User: The target is the bacterial ribosomal silencing factor RsfS.

Target sequence: MKFPTKDLLKKIVNLLEQHKAEDIVVLDLSELSYVTDFFVICTGRSETHLEALAEELEFGLKREGIMVWGVEGRKGGRWILLDYGDIVVHIFTPEGRLFFDLERIWNQARKVEPHSL

Starting nanobody, numbered sequentially along the chain: QVQLQESGGGLVQAGGSLRLSCTTSGLTLSGFVLSWFRQAPGEEREFVGAINGINGRLDYADSVKGRFTISRDNAKNTFYLQMNSLKTEDTAVYYCAAMNLLPSSDYPGLVYWGQGTQVTVSS

This is the structural model for those sequences.
């Protein structure tokens, strides 16, 4: 069942905020990519916090019938990626966020203000 | 079609060196984070190190800093893991991976994985 992308985006941001994700950024790729519409990028304080954020996101959305398409990253503590199809969530440590530099790579993407959702 | 293939694994004595290669086809290295992971029996796959193909930044797991070095050769579509001062705890299957920084219809995958190469460090 396809879930409206804007509603899913709201749920993702709310769950990340509830679990203390830092510096949440939403990039609108819908005019730049054929495969996904949004990146949600945030920072966790530690490998343990990254794992907690990913678990709470997956569990919270599963409760509403929304299943993750895939999860990447894991041990090593730099990043976790959750693929929800039209939305890809990237959870980084501070070091990982600087290393991947996704916001600069996608500098032509419109930033969506998380609180405007 | 994107493919990654590791080579260069084998048996080495503690204190020795090995160089692993990840030969890629169907991608341009400069669009990806190029990574090495490893997995020992009964353990989860763990990050070893990576090079960002766009900005050239390097990142290494603490357990390998100062001993392992990642490099690349864009002309050969190949990136490398130079492993020095090897320890028995470095024994694992080593995987290369390419994380897609610029997903598109040509490269729709978010992460592409190799098949793995065994590294065994004997005491």
């Amino acid at each position: 069942m396809k879930f409206p992308t804007k509603d899913l985006l709201k749920k993702i941001v709310n769950l990340l905020e509830q679990h203390k994700a830092e510096d949440i950024v939403v990039l609108d790729l819908s005019e730049l990519s054929y495969v996904t519409d949004f990146f949600v990028i945030c920072t966790g304080r530690s490998e343990t916090h990254l794992e907690a954020l990913a678990e709470e996101l997956e569990f919270g959305l599963k409760r509403e019938g929304i299943m993750v398409w895939g999860v990447e990253g894991r041990k090593g503590g730099r990043w976790i990626l959750l693929d929800y199809g039209d939305i890809v969530v990237h959870i980084f440590t501070p070091e990982g966020r600087l290393f991947f530099d996704l916001e600069r790579i996608w500098n032509q993407a419109r930033k969506v203000e998380p609180h405007s959702l | 079609q994107v493919q990654l293939q590791e080579s260069g694994g084998g048996l080495v004595q503690a204190g020795g060196s090995l160089r692993l290669s990840c030969t890629t086809s169907g991608l341009t290295l400069s669009g990806f984070v190029l990574s090495w992971f490893r997995q020992a029996p009964g353990e989860e796959r763990e990050f070893v190190g990576a090079i960002n193909g766009i900005n050239g930044r390097l990142d290494y797991a603490d357990s390998v800093k100062g001993r392992f070095t990642i490099s690349r050769d864009n002309a050969k579509n190949t990136f490398y893991l130079q492993m020095n001062s090897l320890k028995t705890e470095d024994t694992a299957v080593y995987y290369c991976a390419a994380m897609n920084l610029l997903p598109s219809s040509d490269y729709p995958g978010l992460v592409y994985w190799g098949q793995g190469t065994q590294v065994t460090v004997s005491s």

Advisor: All structures and binding changes described here are predictions, not measurements.

User: How do the binder mutations Leu101 to His and Ser105 to Arg affect the bound state?

Advisor: They are predicted to destabilise it. In the parent, meaning the best design so far, Leu101 contacts target Ile105 and Trp106, while Ser105 rests on target Tyr34. The variant cannot be placed reliably, so its contacts are unknown.

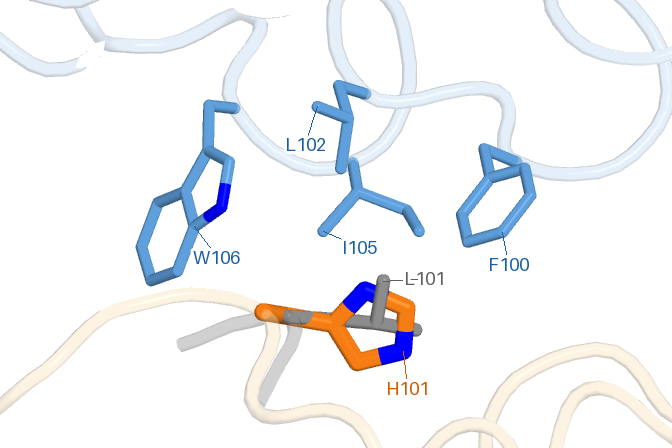
Leu101 to His, with the old side chain gray, the new one orange, and target residues including Ile105 and Trp106 blue. Here and below, any dashes link polar atoms that lie close in one sampled model; the description keeps to bonds found in a majority of the models.

User: Categorise Val33 to Phe with Ile54 to Val: affinity-enhancing, affinity-reducing or affinity-neutral.

Advisor: Affinity-reducing, by prediction. Val33 sits against target Phe99 and Phe100, and Ile54 against target Ile105. No dependable complex emerges. A ring at 33 may crowd the target's phenylalanines, but either mutation could be responsible.

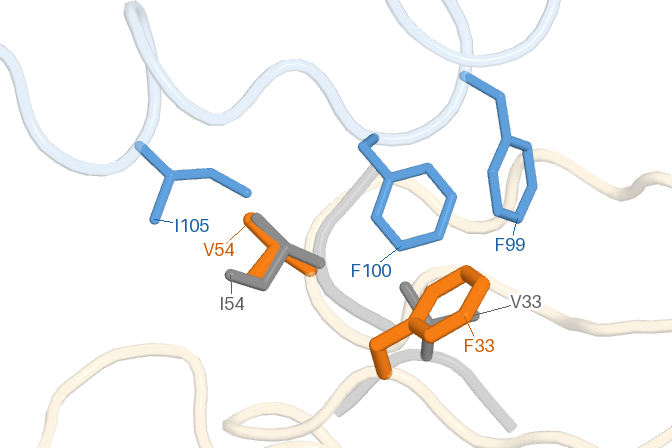
Val33 to Phe and Ile54 to Val, with target Phe99, Phe100 and Ile105.

User: Does Pro103 to Leu improve affinity?

Advisor: No, predicted affinity is about steady, and the parent stays. In CDR3, leucine keeps proline's backbone hydrogen bond to target Ser33 and its packing against target Val35, Phe39 and Trp106. New contacts appear, including a salt bridge from binder Asp62 to target Arg78, but binder Leu102 loses its packing.

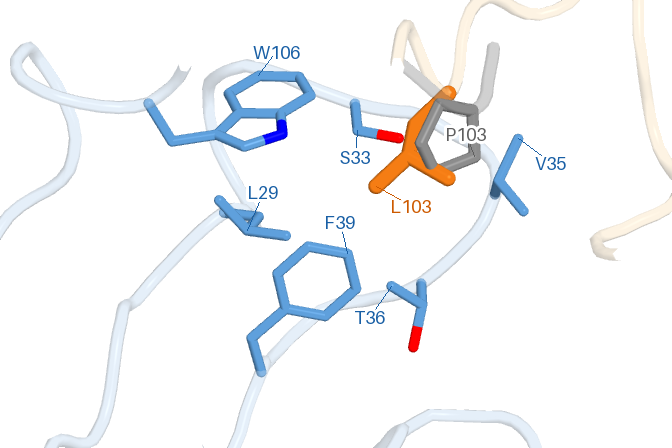
Pro103 to Leu, with target Ser33, Val35, Phe39 and Trp106.

User: Does Leu58 to Ile with Leu102 to Ile reduce affinity?

Advisor: No, computed affinity is much the same, and neither is kept. Both swaps preserve size and hydrophobicity. Position 58 still only grazes target Phe99, and 102 still lies against target Ile105 and Trp106.

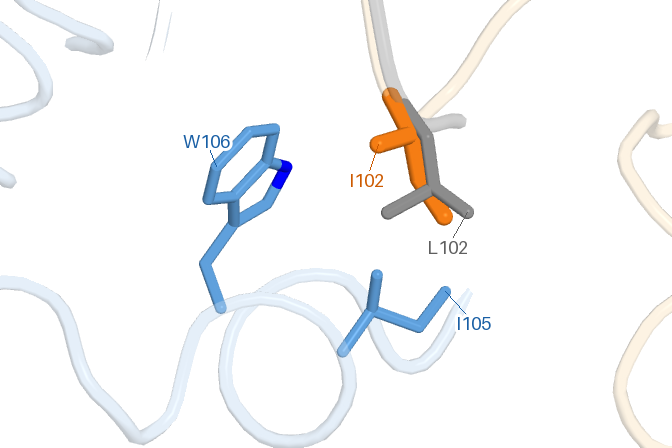
Leu102 to Ile, with target Ile105 and Trp106.

User: Say whether Ser105 to Arg alone raises binding.

Advisor: It doesn't; predicted binding is roughly flat, so the parent stands. Either side chain rests on target Tyr34. This suggests that the first trial's loss comes from His101, alone or in combination.

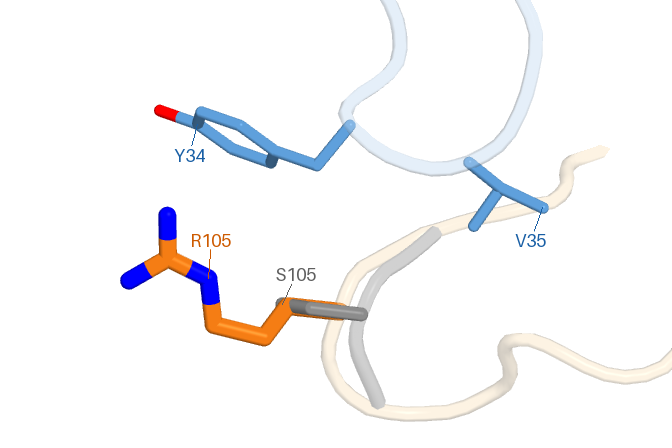
Ser105 to Arg, with target Tyr34 and Val35.

User: What do Asn52 to Glu and Leu58 to Arg do to the bound state?

Advisor: The modelled bound state is destabilised. Asn52, in CDR2, hydrogen-bonds to the backbone of target Phe99 and Phe100, whereas Leu58 is peripheral. Glutamate is longer and lacks the amide's hydrogen-bond donor, which may matter, but the variant's placement is uncertain and neither mutation is isolated.

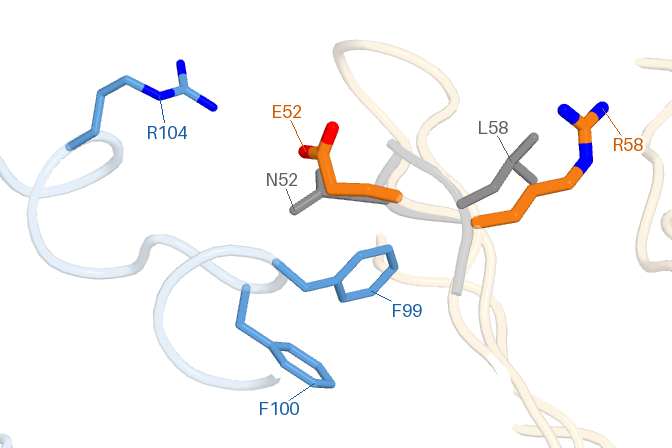
Asn52 to Glu and Leu58 to Arg, with target Phe99, Phe100 and Arg104.

User: How would you categorise Met99 to Val with Pro103 to Leu?

Advisor: Affinity-enhancing in the prediction, so this becomes the parent. Met99 touches target Trp79 and Phe100; valine keeps Trp79 in this model. Leu103 retains proline's contacts, while binder Leu102 again loosens. Since Leu103 alone is neutral, the gain seems to need Val99, by itself or paired with it. The contacts do not show why.

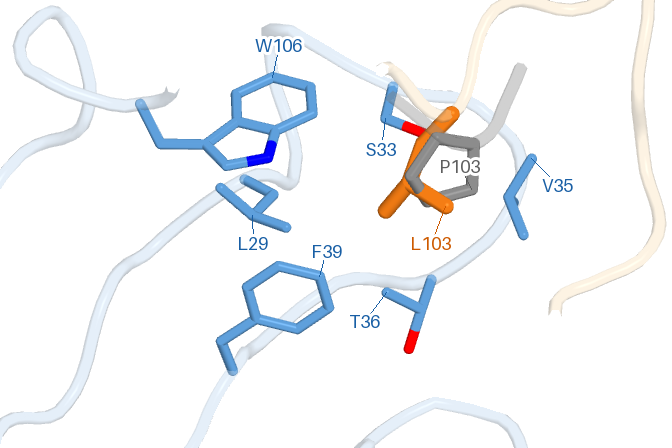
Pro103 to Leu, with target Ser33, Val35, Phe39 and Trp106.

User: Do Asn55 to Gly and Leu102 to Phe reduce affinity?

Advisor: Yes, predicted affinity falls sharply. Asn55 only skims target Phe99 and Asp101, as binder Leu102 now does target Ile105 and Trp106. The variant has no trustworthy placement. Glycine might loosen CDR2, or phenylalanine crowd the target helix, but such light contacts settle neither idea.

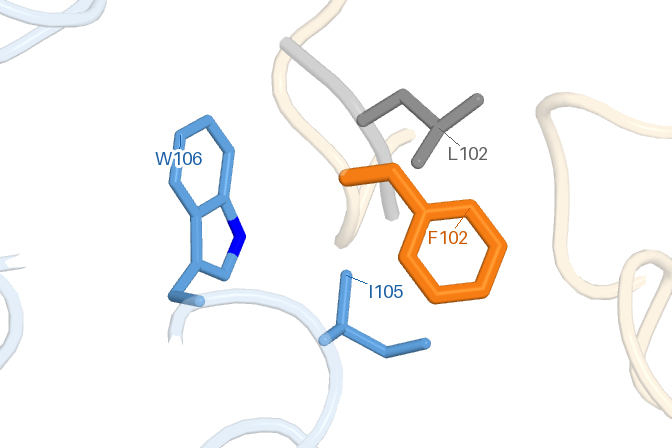
Leu102 to Phe, with target Ile105 and Trp106.

User: Say whether Ile54 to Tyr raises binding.

Advisor: It does in the prediction, and Tyr54 joins the parent. Both side chains lean on target Ile105. The broad ring may cover this hydrophobic helix residue better, though it gains no new partner.

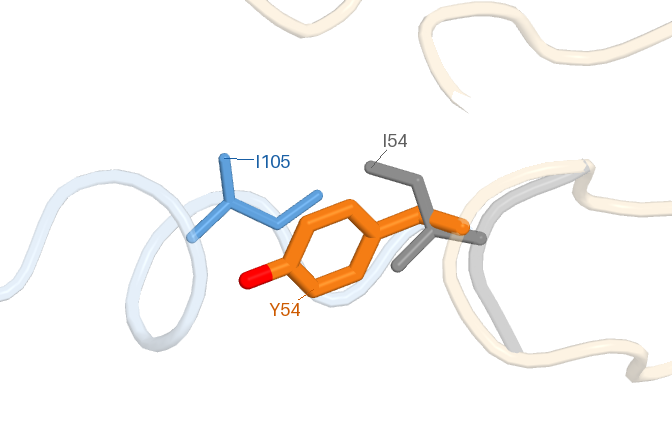
Ile54 to Tyr, with target Ile105.

User: How do Ser104 to Asp and Tyr107 to Val affect the bound state?

Advisor: They are predicted to stabilise it, and both are carried forward. The old CDR3 residues only brush target Val35. Asp104 does likewise, and Val107 has no lasting target contact. The contacts leave the gain unexplained, and neither mutation can be credited alone.

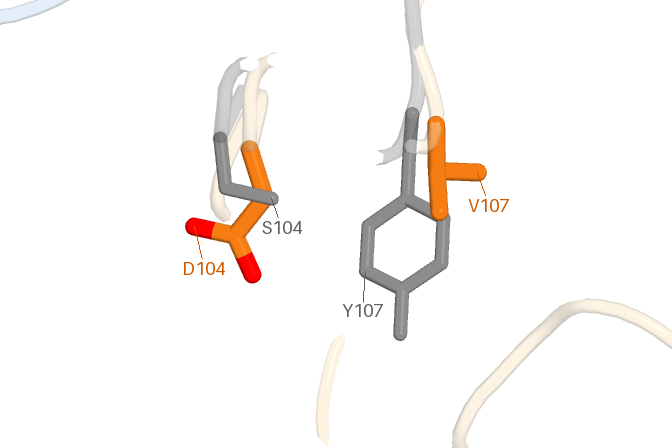
Ser104 to Asp and Tyr107 to Val, with no target residue near enough to draw.

User: Categorise Tyr54 to Arg by its effect on affinity.

Advisor: Strongly affinity-reducing, as computed. Arginine still reaches target Ile105, so contact alone is not enough. A flexible, charged side chain probably suits that nonpolar surface less well than an aromatic ring.

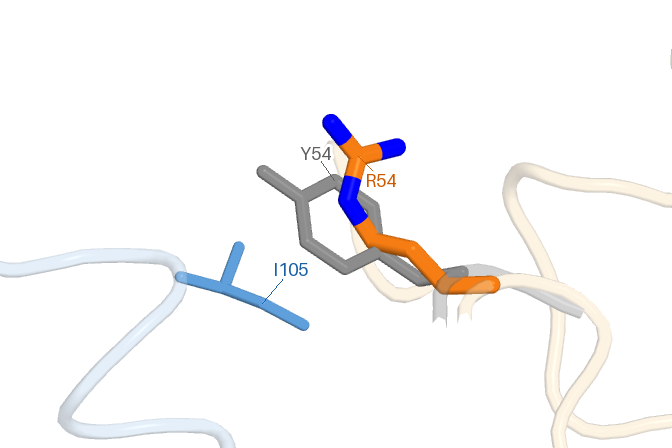
Tyr54 to Arg, with target Ile105.

User: Does Leu58 to Val with Asp104 to Ile improve affinity?

Advisor: No, predicted affinity drops steeply. Position 58 still grazes target Phe99, while 104 loses its faint touch on target Val35. Such small changes hardly explain the drop. Position 104 may prefer a polar residue, but the trial does not isolate it.

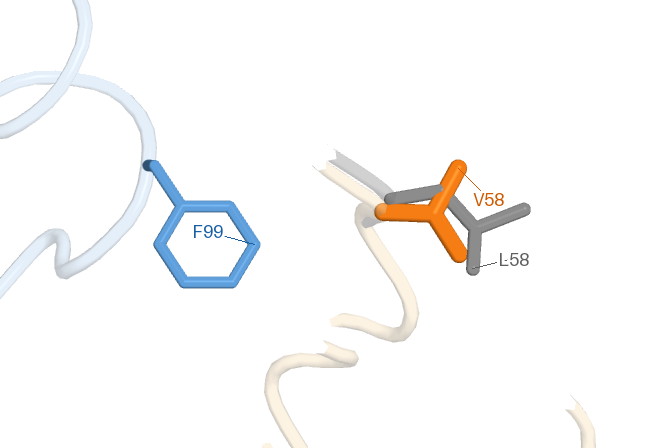
Leu58 to Val, with target Phe99.

User: Does Leu103 to Phe reduce affinity?

Advisor: Yes, it lowers modelled affinity. The ring keeps target Val35 and Phe39 and reaches Val88, but gives up Trp106 and the backbone hydrogen bond to Ser33. Binder Phe47 also loses its backbone bond to target Lys75. The extra bulk may shift how the binder sits.

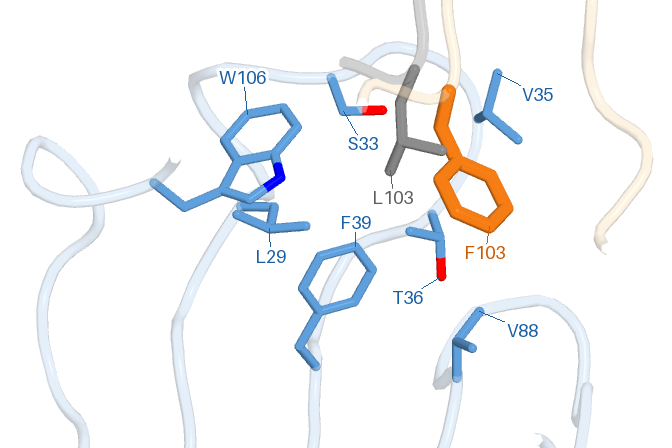
Leu103 to Phe, with target Ser33, Val35, Phe39, Val88 and Trp106.

User: Say whether Arg57 to Val with Leu103 to Tyr raises binding.

Advisor: It doesn't; predicted binding is far lower. Val57 stays against target Phe99 but cannot make arginine's hydrogen bond to the target Leu98 backbone. Tyr103 keeps the bond to target Ser33, yet, as with phenylalanine, target Trp106 packing and the bond from binder Phe47 to target Lys75 disappear. A new bond from binder Asn55 to target Asp101 apparently cannot compensate.

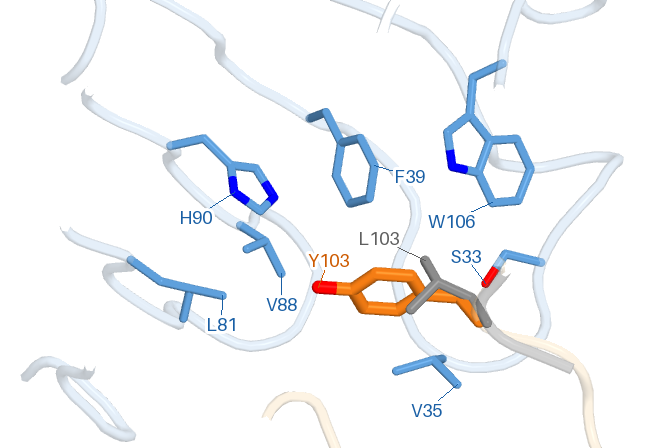
Leu103 to Tyr, with target Ser33, Val35, Phe39 and Trp106.

User: What is the impact of Ala50 to Tyr and Arg57 to His on the bound state?

Advisor: It is greatly destabilised in the prediction. Both old residues nestle against target Phe99. Tyr50 meets target Phe100 instead, while His57 scarcely reaches Phe99 and loses the bond to target Leu98. Binder Val33 and Asn52 also stop packing against Phe99, suggesting that the pair disrupts the cradle around that ring.

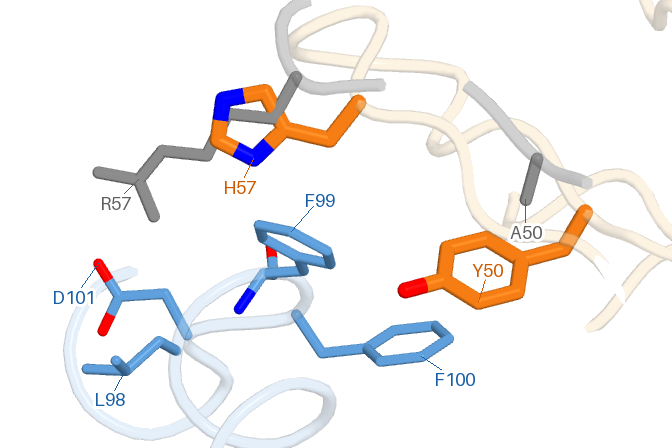
Ala50 to Tyr and Arg57 to His, with target Leu98, Phe99 and Phe100.

User: Which category fits Leu110 to Trp with Val111 to Lys?

Advisor: Strongly affinity-reducing, by prediction. Leu110 lies on target strand residues Leu81, Asp83 and Val88, and Val111 on target Glu72. Lysine could in principle pair with that glutamate, but no reliable complex supports this. Tryptophan may be too large, though either mutation could contribute.

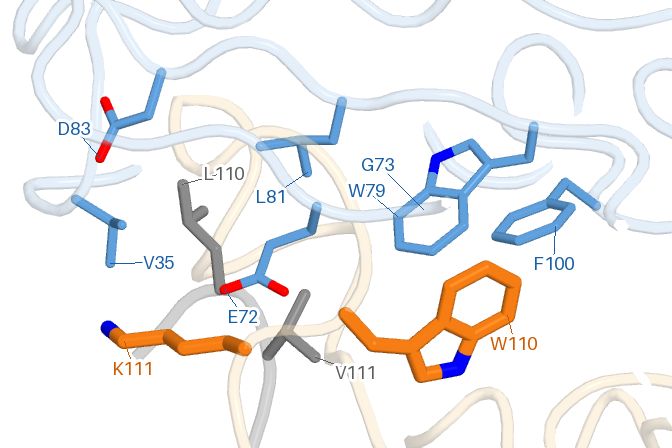
Leu110 to Trp and Val111 to Lys, laid onto the parent's pose, with target Glu72, Leu81 and Asp83.

User: Do Asn52 to Val and Leu103 to Ala improve affinity?

Advisor: No, expected affinity drops heavily, and the binding geometry is unresolved. Valine cannot reproduce Asn52's hydrogen bonds to the target backbone, and alanine offers little to target Val35, Phe39 and Trp106. Both losses plausibly matter.

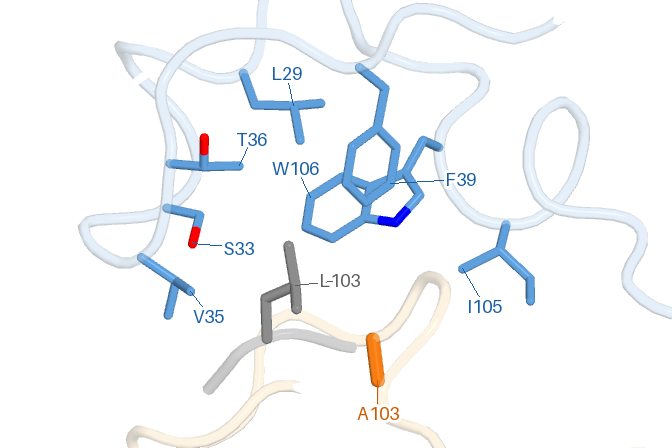
Leu103 to Ala, laid onto the parent's pose, with target Val35, Phe39 and Trp106.

User: Do Tyr54 to Ile and Leu103 to Pro reduce affinity?

Advisor: Yes, by a large predicted margin. Ile54 still meets target Ile105. Pro103 keeps target Ser33 and Val35 but now misses Phe39 and Trp106. Undoing Tyr54 probably costs something, and leucine may matter more here than in the starting design, but their shares cannot be separated.

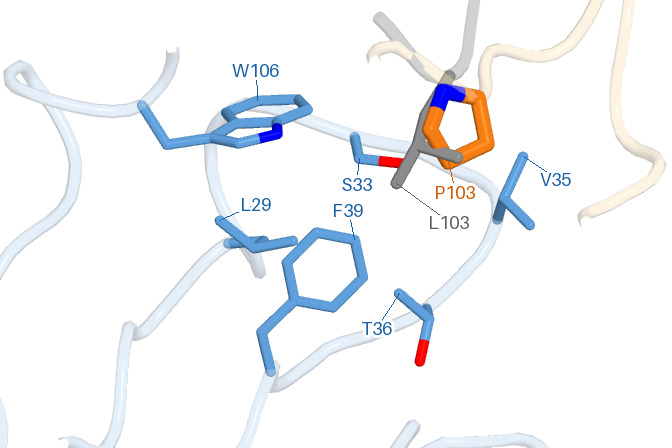
Leu103 to Pro, with target Ser33, Val35, Phe39 and Trp106.

User: Which design is best overall?

Advisor: The parent carrying Ile54 to Tyr, Met99 to Val, Pro103 to Leu, Ser104 to Asp and Tyr107 to Val. Its predicted binding is far better than the starting design's, and its interface is modelled with confidence.

Final sequence: QVQLQESGGGLVQAGGSLRLSCTTSGLTLSGFVLSWFRQAPGEEREFVGAINGYNGRLDYADSVKGRFTISRDNAKNTFYLQMNSLKTEDTAVYYCAAVNLLLDSDVPGLVYWGQGTQVTVSS

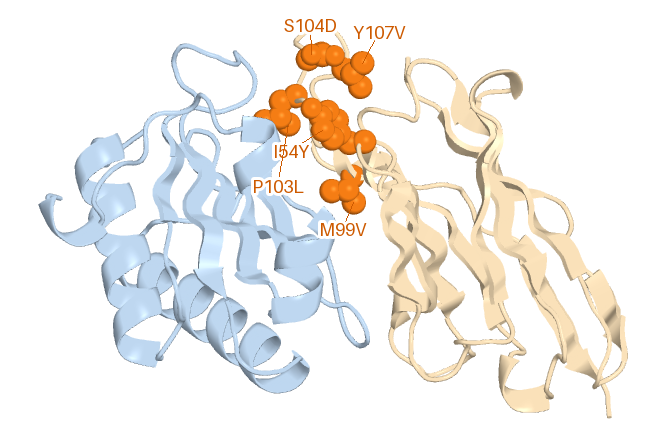
The final complex, with the target pale blue, the binder pale orange and side chains that differ from the start as orange spheres.

User: What does this target want from a binder?

Advisor: The predictions favor closely fitted hydrophobic packing, secured by hydrogen bonds to the target backbone. Binder Val33, Ala50, Asn52 and Arg57 surround target Phe99, apparently calling for small nonpolar side chains at 33 and 50 and hydrogen-bond donors at 52 and 57. Against target Ile105, tyrosine at 54 outperforms isoleucine and arginine.

In CDR3, they favor Val99 by target Trp79 together with Leu103 against target Val35, Phe39 and Trp106. Aliphatic residues stay at 101, on the target helix, and at 110 and 111, on its strands. Asp104 and Val107 help as a pair, for unclear reasons. Binder Phe47's backbone bond to target Lys75 and Asp59's salt bridge to target Arg78 persist, though neither position is varied.

The predictions argue directly against arginine at 54 and phenylalanine at 103. Less certainly, since the evidence comes from paired mutations, they discourage bulky rings at 33, 50, 102 and 110, histidine at 101, and removing the hydrogen bonds at 52 and 57.